# Designing a minibinder against Mpal_0949

The target is the UPF0179 protein Mpal_0949 from Methanosphaerula palustris.

Target sequence: MAEIKSKVTLIGAMLARPGLEFIYEGELPACEQCKVRKACNNLKVGRKYRVLSIRATVHGCSVHLNGACAVEIVESPMVGLIKADLAIANSRILPDLSCTQSECKSYPLCHPDGVVSGERYMVSEVLGNAPDHCDKGRSLKLVELLPI

Starting binder: NRVKRLIRRYIYRSNYKFFIKNLEEKKFSEESLKDLYKGMRRAGFSKSETLLVVRYLRRKYLQ

Predicted complex (target, then binder):
Amino acid sequence: MAEIKSKVTLIGAMLARPGLEFIYEGELPACEQCKVRKACNNLKVGRKYRVLSIRATVHGCSVHLNGACAVEIVESPMVGLIKADLAIANSRILPDLSCTQSECKSYPLCHPDGVVSGERYMVSEVLGNAPDHCDKGRSLKLVELLPI
Amino acid sequence: NRVKRLIRRYIYRSNYKFFIKNLEEKKFSEESLKDLYKGMRRAGFSKSETLLVVRYLRRKYLQ
Repeated sequence: MAEIKSKVTLIGAMLARPGLEFIYEGELPACEQCKVRKACNNLKVGRKYRVLSIRATVHGCSVHLNGACAVEIVESPMVGLIKADLAIANSRILPDLSCTQSECKSYPLCHPDGVVSGERYMVSEVLGNAPDHCDKGRSLKLVELLPI
Repeated sequence: NRVKRLIRRYIYRSNYKFFIKNLEEKKFSEESLKDLYKGMRRAGFSKSETLLVVRYLRRKYLQ
């Protein structure tokens, strides 16, 4: 169904391991003069990635103490809560991130890492009922989301 | 005290000289706090750990 496209990037060598997930947060000022700047900053800000494999190449880095390691990555699925009436497998949605109830037990799932405001996602699977009550009384379902 | 431990861990994990300079001068801006967020996240700190440090330094040293 979904085609997985991998790419190579660089991350801190101390972090690199197969299965690591991370959010790309953007470029730092220290990267401005780096010889591998484009290879290290070839991702979309706010998106979630997963390391598939580690390559032997390590580059010196003004940000990471032990340098940056080349890794093969893919975009990672995300798990979050959406309104139950939108929770339809294989549908495309625009996640609603407007809730400000930051102390709510469901808040991390209502604001899942890797979901960027204003972008559409595919509901790849409906996983079930919300594990906790919504403080605003909304009817929510737990879903797997994929970037489009 | 948890925030101070996180700052120490970040200092020992990174080469990021701009952060050290800001810390020594006790001066941060909104831009340097945004850069700190990115730096800590790229150094493997969680969102919650990173926000604890950023909020602490914002409260204490934002000019």

All structures here are predicted, and the binding outcomes are computed from their interface scores rather than measured.

## Binder helices facing the target's loops

Arg42 sits in the binder's third helix. What happens when R42L replaces it with a shorter, hydrophobic side chain?

Result: The design is inferior by the score, and the starting binder remains the baseline, the best design so far. Arg42 hydrogen-bonds to the target's Asn41 and to the backbone of its Gly26. A leucine side chain can make neither bond, and the mutant cannot be placed on the target with confidence. This suggests that the site needs a long side chain that donates hydrogen bonds.

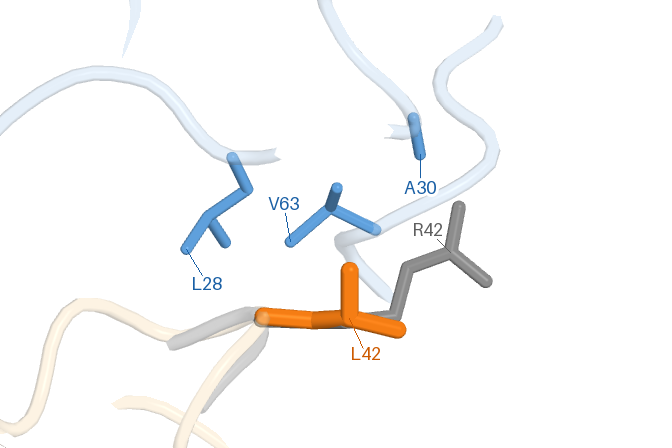
R42L near target Leu28, Ala30 and Val63, with the old binder laid onto the new pose, the old side chain gray, the new one orange and target residues blue. The close-ups each come from a single predicted structure, whose polar contacts are dashed; the text goes by what most predictions agree on, which may be fewer bonds.

How does the binder respond to R13H in its first helix together with K38R in its third?

Result: By the score, the design is about level with the baseline, and neither mutation is kept. Binder Arg13 rests against target Met14 and shares a backbone hydrogen bond with target Leu65. Binder Lys38 lies along the target's Glu25 and Leu28 and bonds to the backbone of Glu27. Histidine largely gives up the positive charge at one site, while arginine preserves it at the other. The new pose is too uncertain to show which contacts survive.

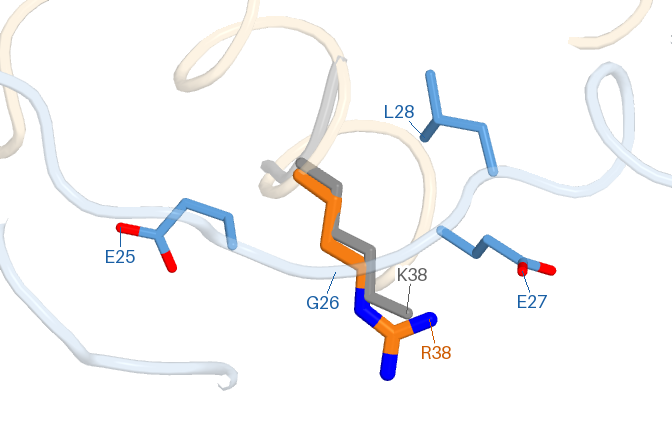
K38R with target Glu25, Gly26, Glu27 and Leu28.

## The binder's first loop and the helices around it

Phe18 lies near the beginning of the binder's second helix. What does F18I do by trading its ring for a branched chain?

Result: The score is essentially unchanged, so the baseline stands. Phe18 touches target Ala30, whereas isoleucine finds no lasting partner. Elsewhere, binder Asn15 gains contact with target Val63 but loses His64 and Leu65. Binder Arg41 reaches target Ile23, and binder Lys38 leaves target Glu25. Either the contact with Ala30 is worth little, or these gains and losses roughly cancel.

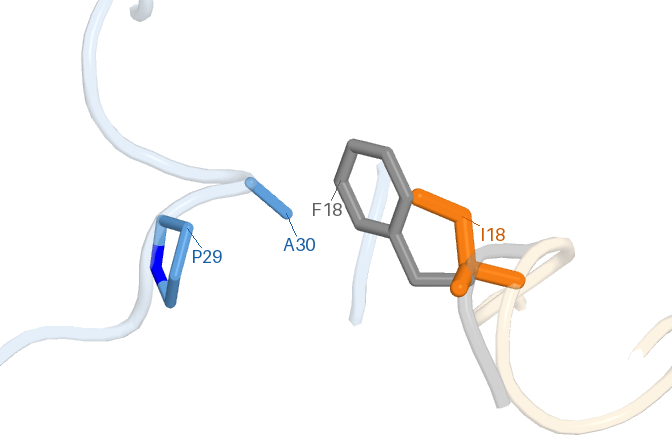
F18I with target Pro29 and Ala30.

Suppose that position takes leucine instead, F18L, while N15G removes a side chain from the binder's loop just before it. How does the pair fare?

Result: This design is superior by the score and becomes the baseline. Asn15 hydrogen-bonds to the target backbone at Cys61, Val63 and His64 and leans on Ser62 and Leu65. Gly15 instead makes a backbone bond to target Leu65, and Leu18 gives up the contact with target Ala30.

The whole pose shifts. Binder Arg13 moves its backbone bond from target Leu65 to Leu15, and binder Tyr16 leaves Ala30. The backbone of binder Ser14 now bonds to target His64, and binder Lys17 bonds to the backbone of target Cys61. Glycine's small size and flexibility may allow this new fit, but the mutations arrive together, so neither can take the credit alone.

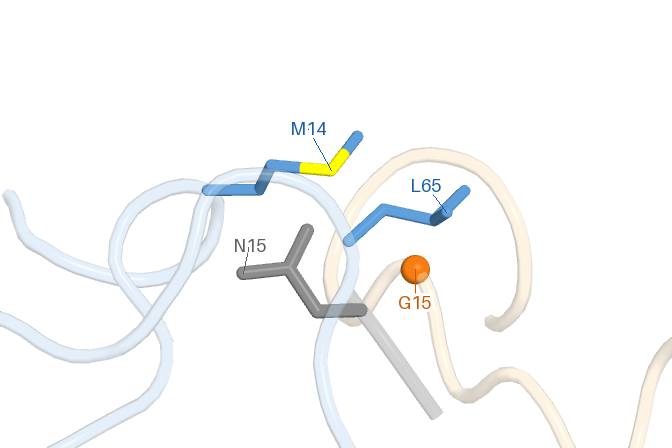
N15G with target Met14 and Leu65, the old binder laid onto the new pose.

What comes of adding hydrophobic surface through S14F, at the end of the binder's first helix, and D35I, in its third?

Result: The pair is far inferior by the score and is dropped. In the baseline, Ser14 makes its backbone bond to target His64, and Asp35 sits against target Pro29. The mutant has no reliable pose. A phenyl ring could crowd the approach to His64, though the loss of the aspartate may also matter.

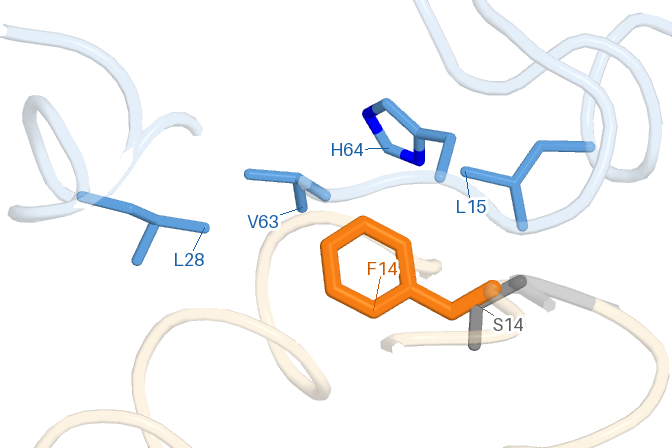
S14F with target Leu15, Leu28, Val63 and His64.

Back in the binder's loop, how does Y16N, a small amide in place of a large aromatic group, compare?

Result: By the score it is far inferior, and the baseline keeps its tyrosine. Tyr16 lies against the target's hydrophobic Leu28 and Val63, and with asparagine the binder's position becomes uncertain. In this sequence, the ring seems to help hold the loop in place.

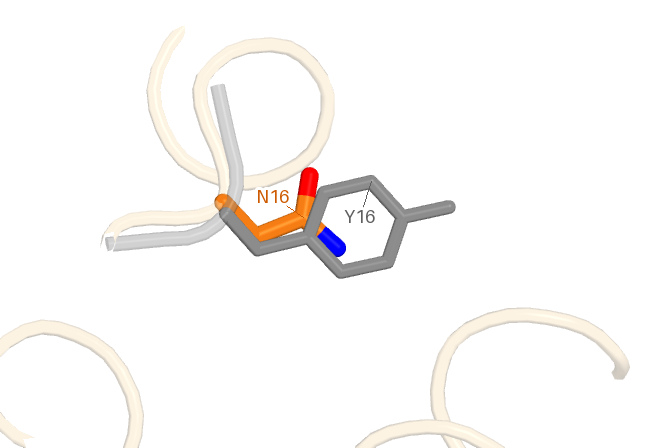
Y16N with the old binder laid onto the new pose and no target residue close enough to be drawn.

What if binder position 14 grows but stays polar, S14Q, while A43P puts a proline in the third helix?

Result: The design is far inferior by the score, and neither mutation is carried forward. In the baseline, Ser14 bonds through its backbone to target His64, while Ala43 only grazes target Leu15 and Leu20. No dependable pose emerges for the mutant. Glutamine may be too long, and proline, which lacks a backbone amide hydrogen, may distort the helix. This design cannot separate the two effects.

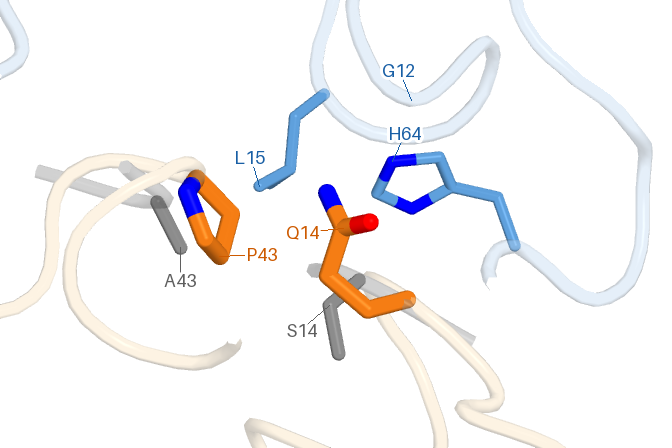
S14Q and A43P with target Gly12, Leu15 and His64.

And S14T alone, which keeps the hydroxyl and adds a methyl group?

Result: Threonine is inferior by the score, so serine stays. The prediction is too unsure to show whether the backbone bond to target His64 persists. Threonine branches right beside the backbone, which may crowd the site or strain the end of the helix.

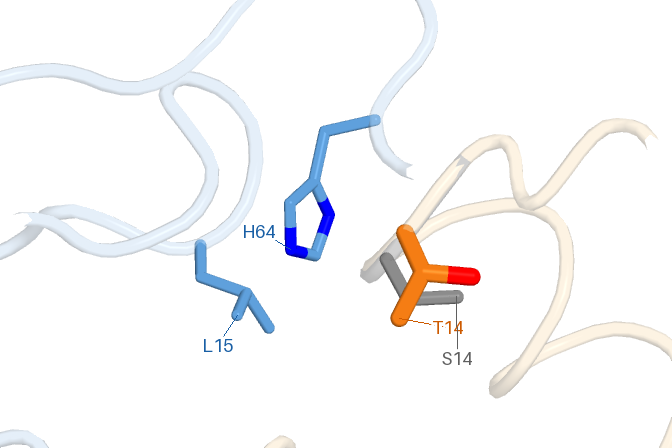
S14T with target Leu15 and His64.

## Beside the target's Leu15, Leu28 and Val63

What is the effect of Y16F, which removes only the hydroxyl from the tyrosine in the binder's loop?

Result: Superior by the score, this design becomes the baseline. Phe16 meets target Leu28 and Val63 just as tyrosine does. In addition, binder Arg13 now rests against target Leu15, and binder Asp35 against target Leu28. The hydroxyl appears unnecessary beside these hydrophobic residues, and removing it may let the neighbouring parts settle closer.

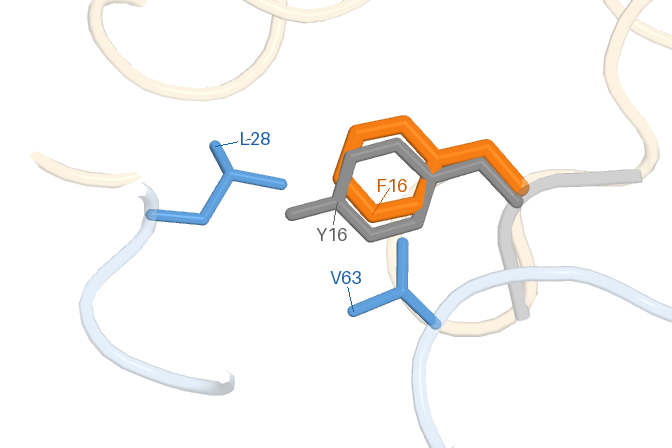
Y16F with target Leu28 and Val63.

R13E reverses a charge in the binder's first helix. Where does that leave the design?

Result: It is superior by the score, and Glu13 joins the baseline. Binder Arg13 touches target Leu15, but it also holds a positive charge close to the target's own Arg17. Glutamate gives up that touch while keeping the backbone bond to Leu15, and binder Ala43 now settles against the same leucine. Relief of charge repulsion is the likely explanation, although no new salt bridge is seen.

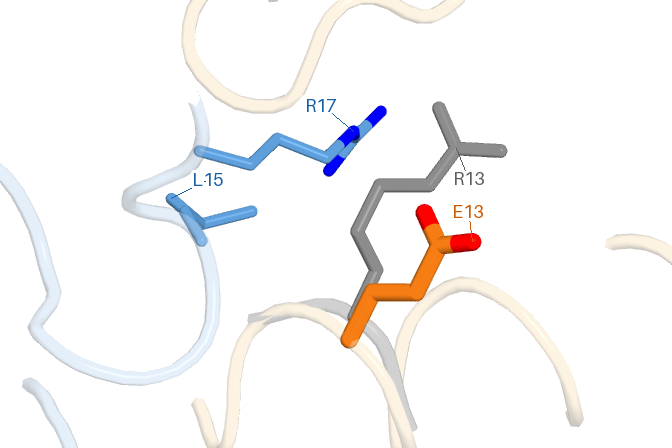
R13E with target Leu15 and Arg17.

On this baseline, what follows from F16N in the binder's loop?

Result: The design is far superior by the score and takes over as the baseline. Phe16 lies against target Leu28 and Val63, whereas Asn16 merely brushes Val63. Binder Ser14 gains contact with target Leu15, but the contacts do not explain so large a change.

The earlier Y16N design, which is far inferior to its own baseline, differs from this one only in having Arg13 instead of Glu13. Perhaps the ring becomes dispensable once the repulsion is gone. Whatever the cause, the value of a residue at position 16 appears to depend on its neighbours.

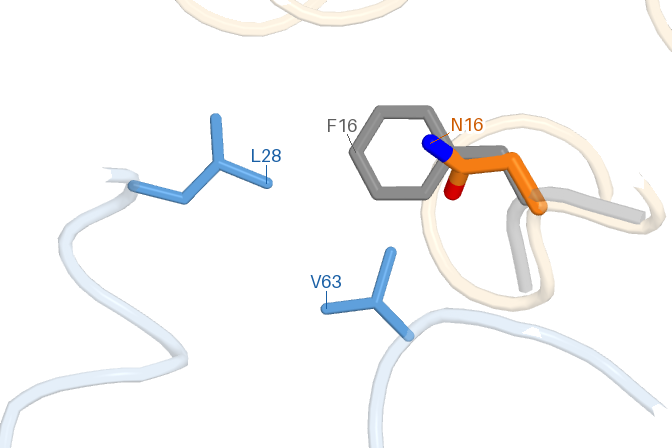
F16N with target Leu28 and Val63.

## Across the binder's three helices

How do K26G, in the loop after the binder's second helix, and G39L, in its third helix, fare together?

Result: The design is comparable to the baseline by the score, and the pair is not kept. Position 26 has no persistent contact with the target as either lysine or glycine. Gly39 has none either, but Leu39 reaches target Leu28 and Val63. The added hydrophobic contact may be worth little, or a more flexible loop may offset it.

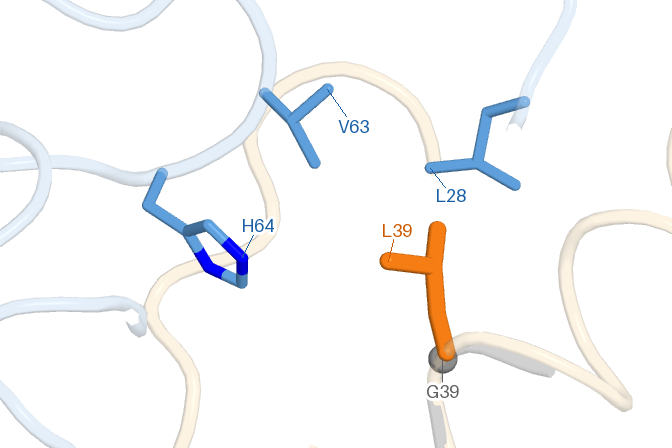
G39L with target Leu28, Val63 and His64.

What does S14I do by placing a branched hydrophobic side chain at the end of the binder's first helix?

Result: Isoleucine is far inferior by the score, leaving the baseline as it is. Both side chains touch target Leu15, but Ile14 loses the backbone bond to target His64. Binder Lys17 also parts from target Ser62, and binder Ala43 from target Leu15. The extra bulk probably pushes the surfaces apart, which would explain how a side chain can disrupt a bond made by the backbone.

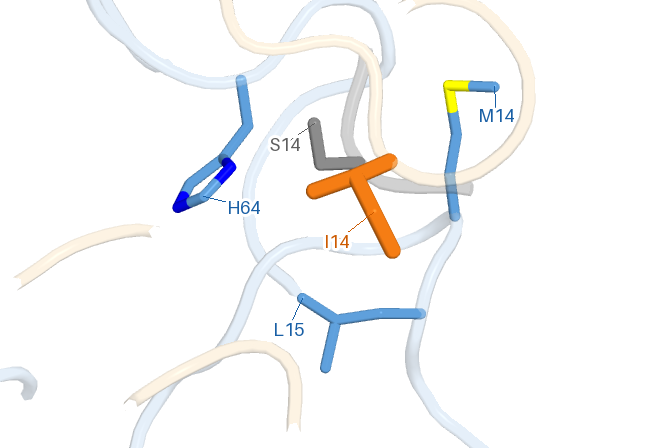
S14I with target Met14, Leu15 and His64.

In the binder's second helix, N22Q lengthens an amide and E24R reverses a charge. What is their combined effect?

Result: The score hardly moves, and the baseline is retained. Neither position makes regular contact with the target before or after mutation, which is probably why even a charge reversal is tolerated.

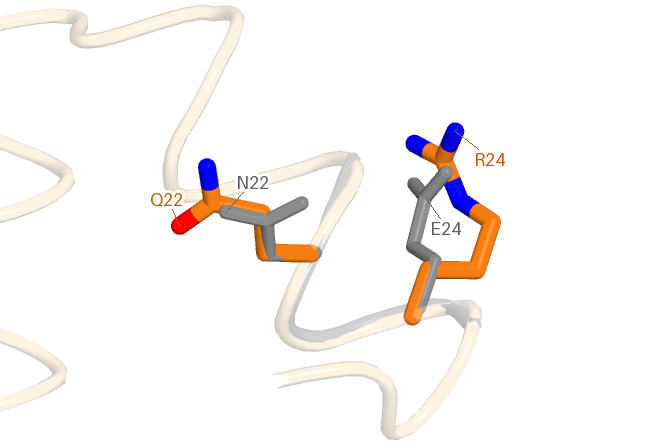
N22Q and E24R, with no target residue close enough to be drawn.

What happens when S14T in the binder's first helix is paired with R41M in its third?

Result: By the score, the combination is far inferior and is set aside. Here Thr14 keeps both the contact with target Leu15 and the backbone bond to His64. Met41, like arginine, shares a backbone bond with target Ile23 and lies against Ile23 and Glu25, but it cannot keep the salt bridge to target Asp113.

Binder Arg42 loses its bonds to the target backbone at Leu10 and Cys40 and bonds to Asn41 instead, while binder Lys17 leaves target Ser62. New contacts, from binder Lys38 to target Gly26 and from the backbone of binder Lys47 to Asp113, evidently do not compensate. The lost salt bridge is a plausible cause, but S14T alone is inferior on an earlier baseline, so both mutations may contribute.

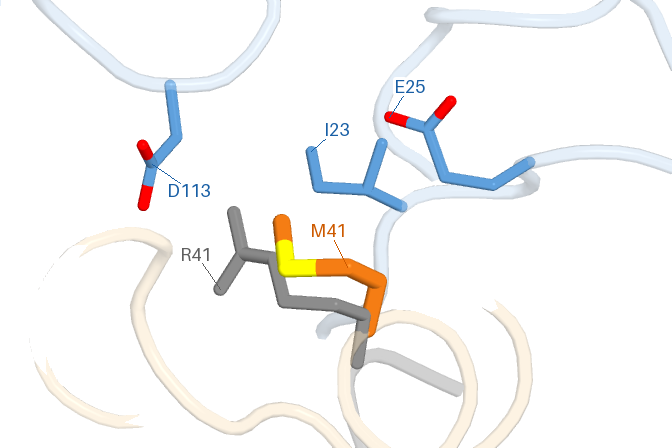
R41M with target Ile23, Glu25 and Asp113.

## The interface as a whole

The best design is the baseline reached with F16N. It differs from the starting binder by R13E, N15G, Y16N and F18L, is far superior to it by the score, and has a confidently predicted interface.

Final binder: NRVKRLIRRYIYESGNKLFIKNLEEKKFSEESLKDLYKGMRRAGFSKSETLLVVRYLRRKYLQ

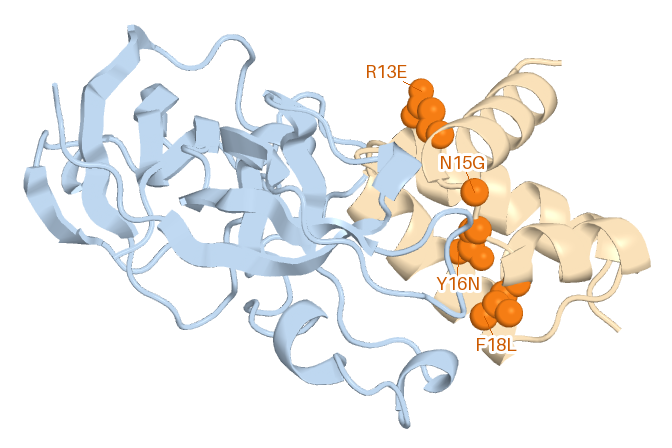
The final complex, with the target pale blue, the binder pale orange and the side chains that differ from the start shown as orange spheres.

What, then, does this target want from a binder? The predictions favor a close fit between binder positions 14 to 18 and the target loop from Cys61 to Leu65. Binder Ser14 and Gly15 bond through their backbones to target His64 and Leu65, Lys17 stretches along the loop and bonds to its backbone, and Leu18 covers its Val63. Small residues suit positions 14 and 15, although glycine is tested only alongside F18L. Glutamate is preferred to arginine at position 13, near target Arg17, and with that glutamate present, asparagine is preferred to phenylalanine at position 16.

On the binder's third helix, the predictions favor long, positively charged side chains at positions 41 and 42. Both arginines share backbone bonds with target Ile23. Arg41 pairs with target Asp113, while Arg42 lies against the target's Phe22 and Tyr24 and reaches its backbone at Leu10 and Cys40. Binder Asp35, Tyr37 and Lys38 cover the target stretch from Glu25 to Leu28, and the small Ala43 fits against target Leu15.

The predictions argue against enlarging binder Ser14, since every design that does so is inferior. They also disfavor leucine at position 42 and, less certainly because each comes with a second mutation, isoleucine at 35, methionine at 41 and proline at 43.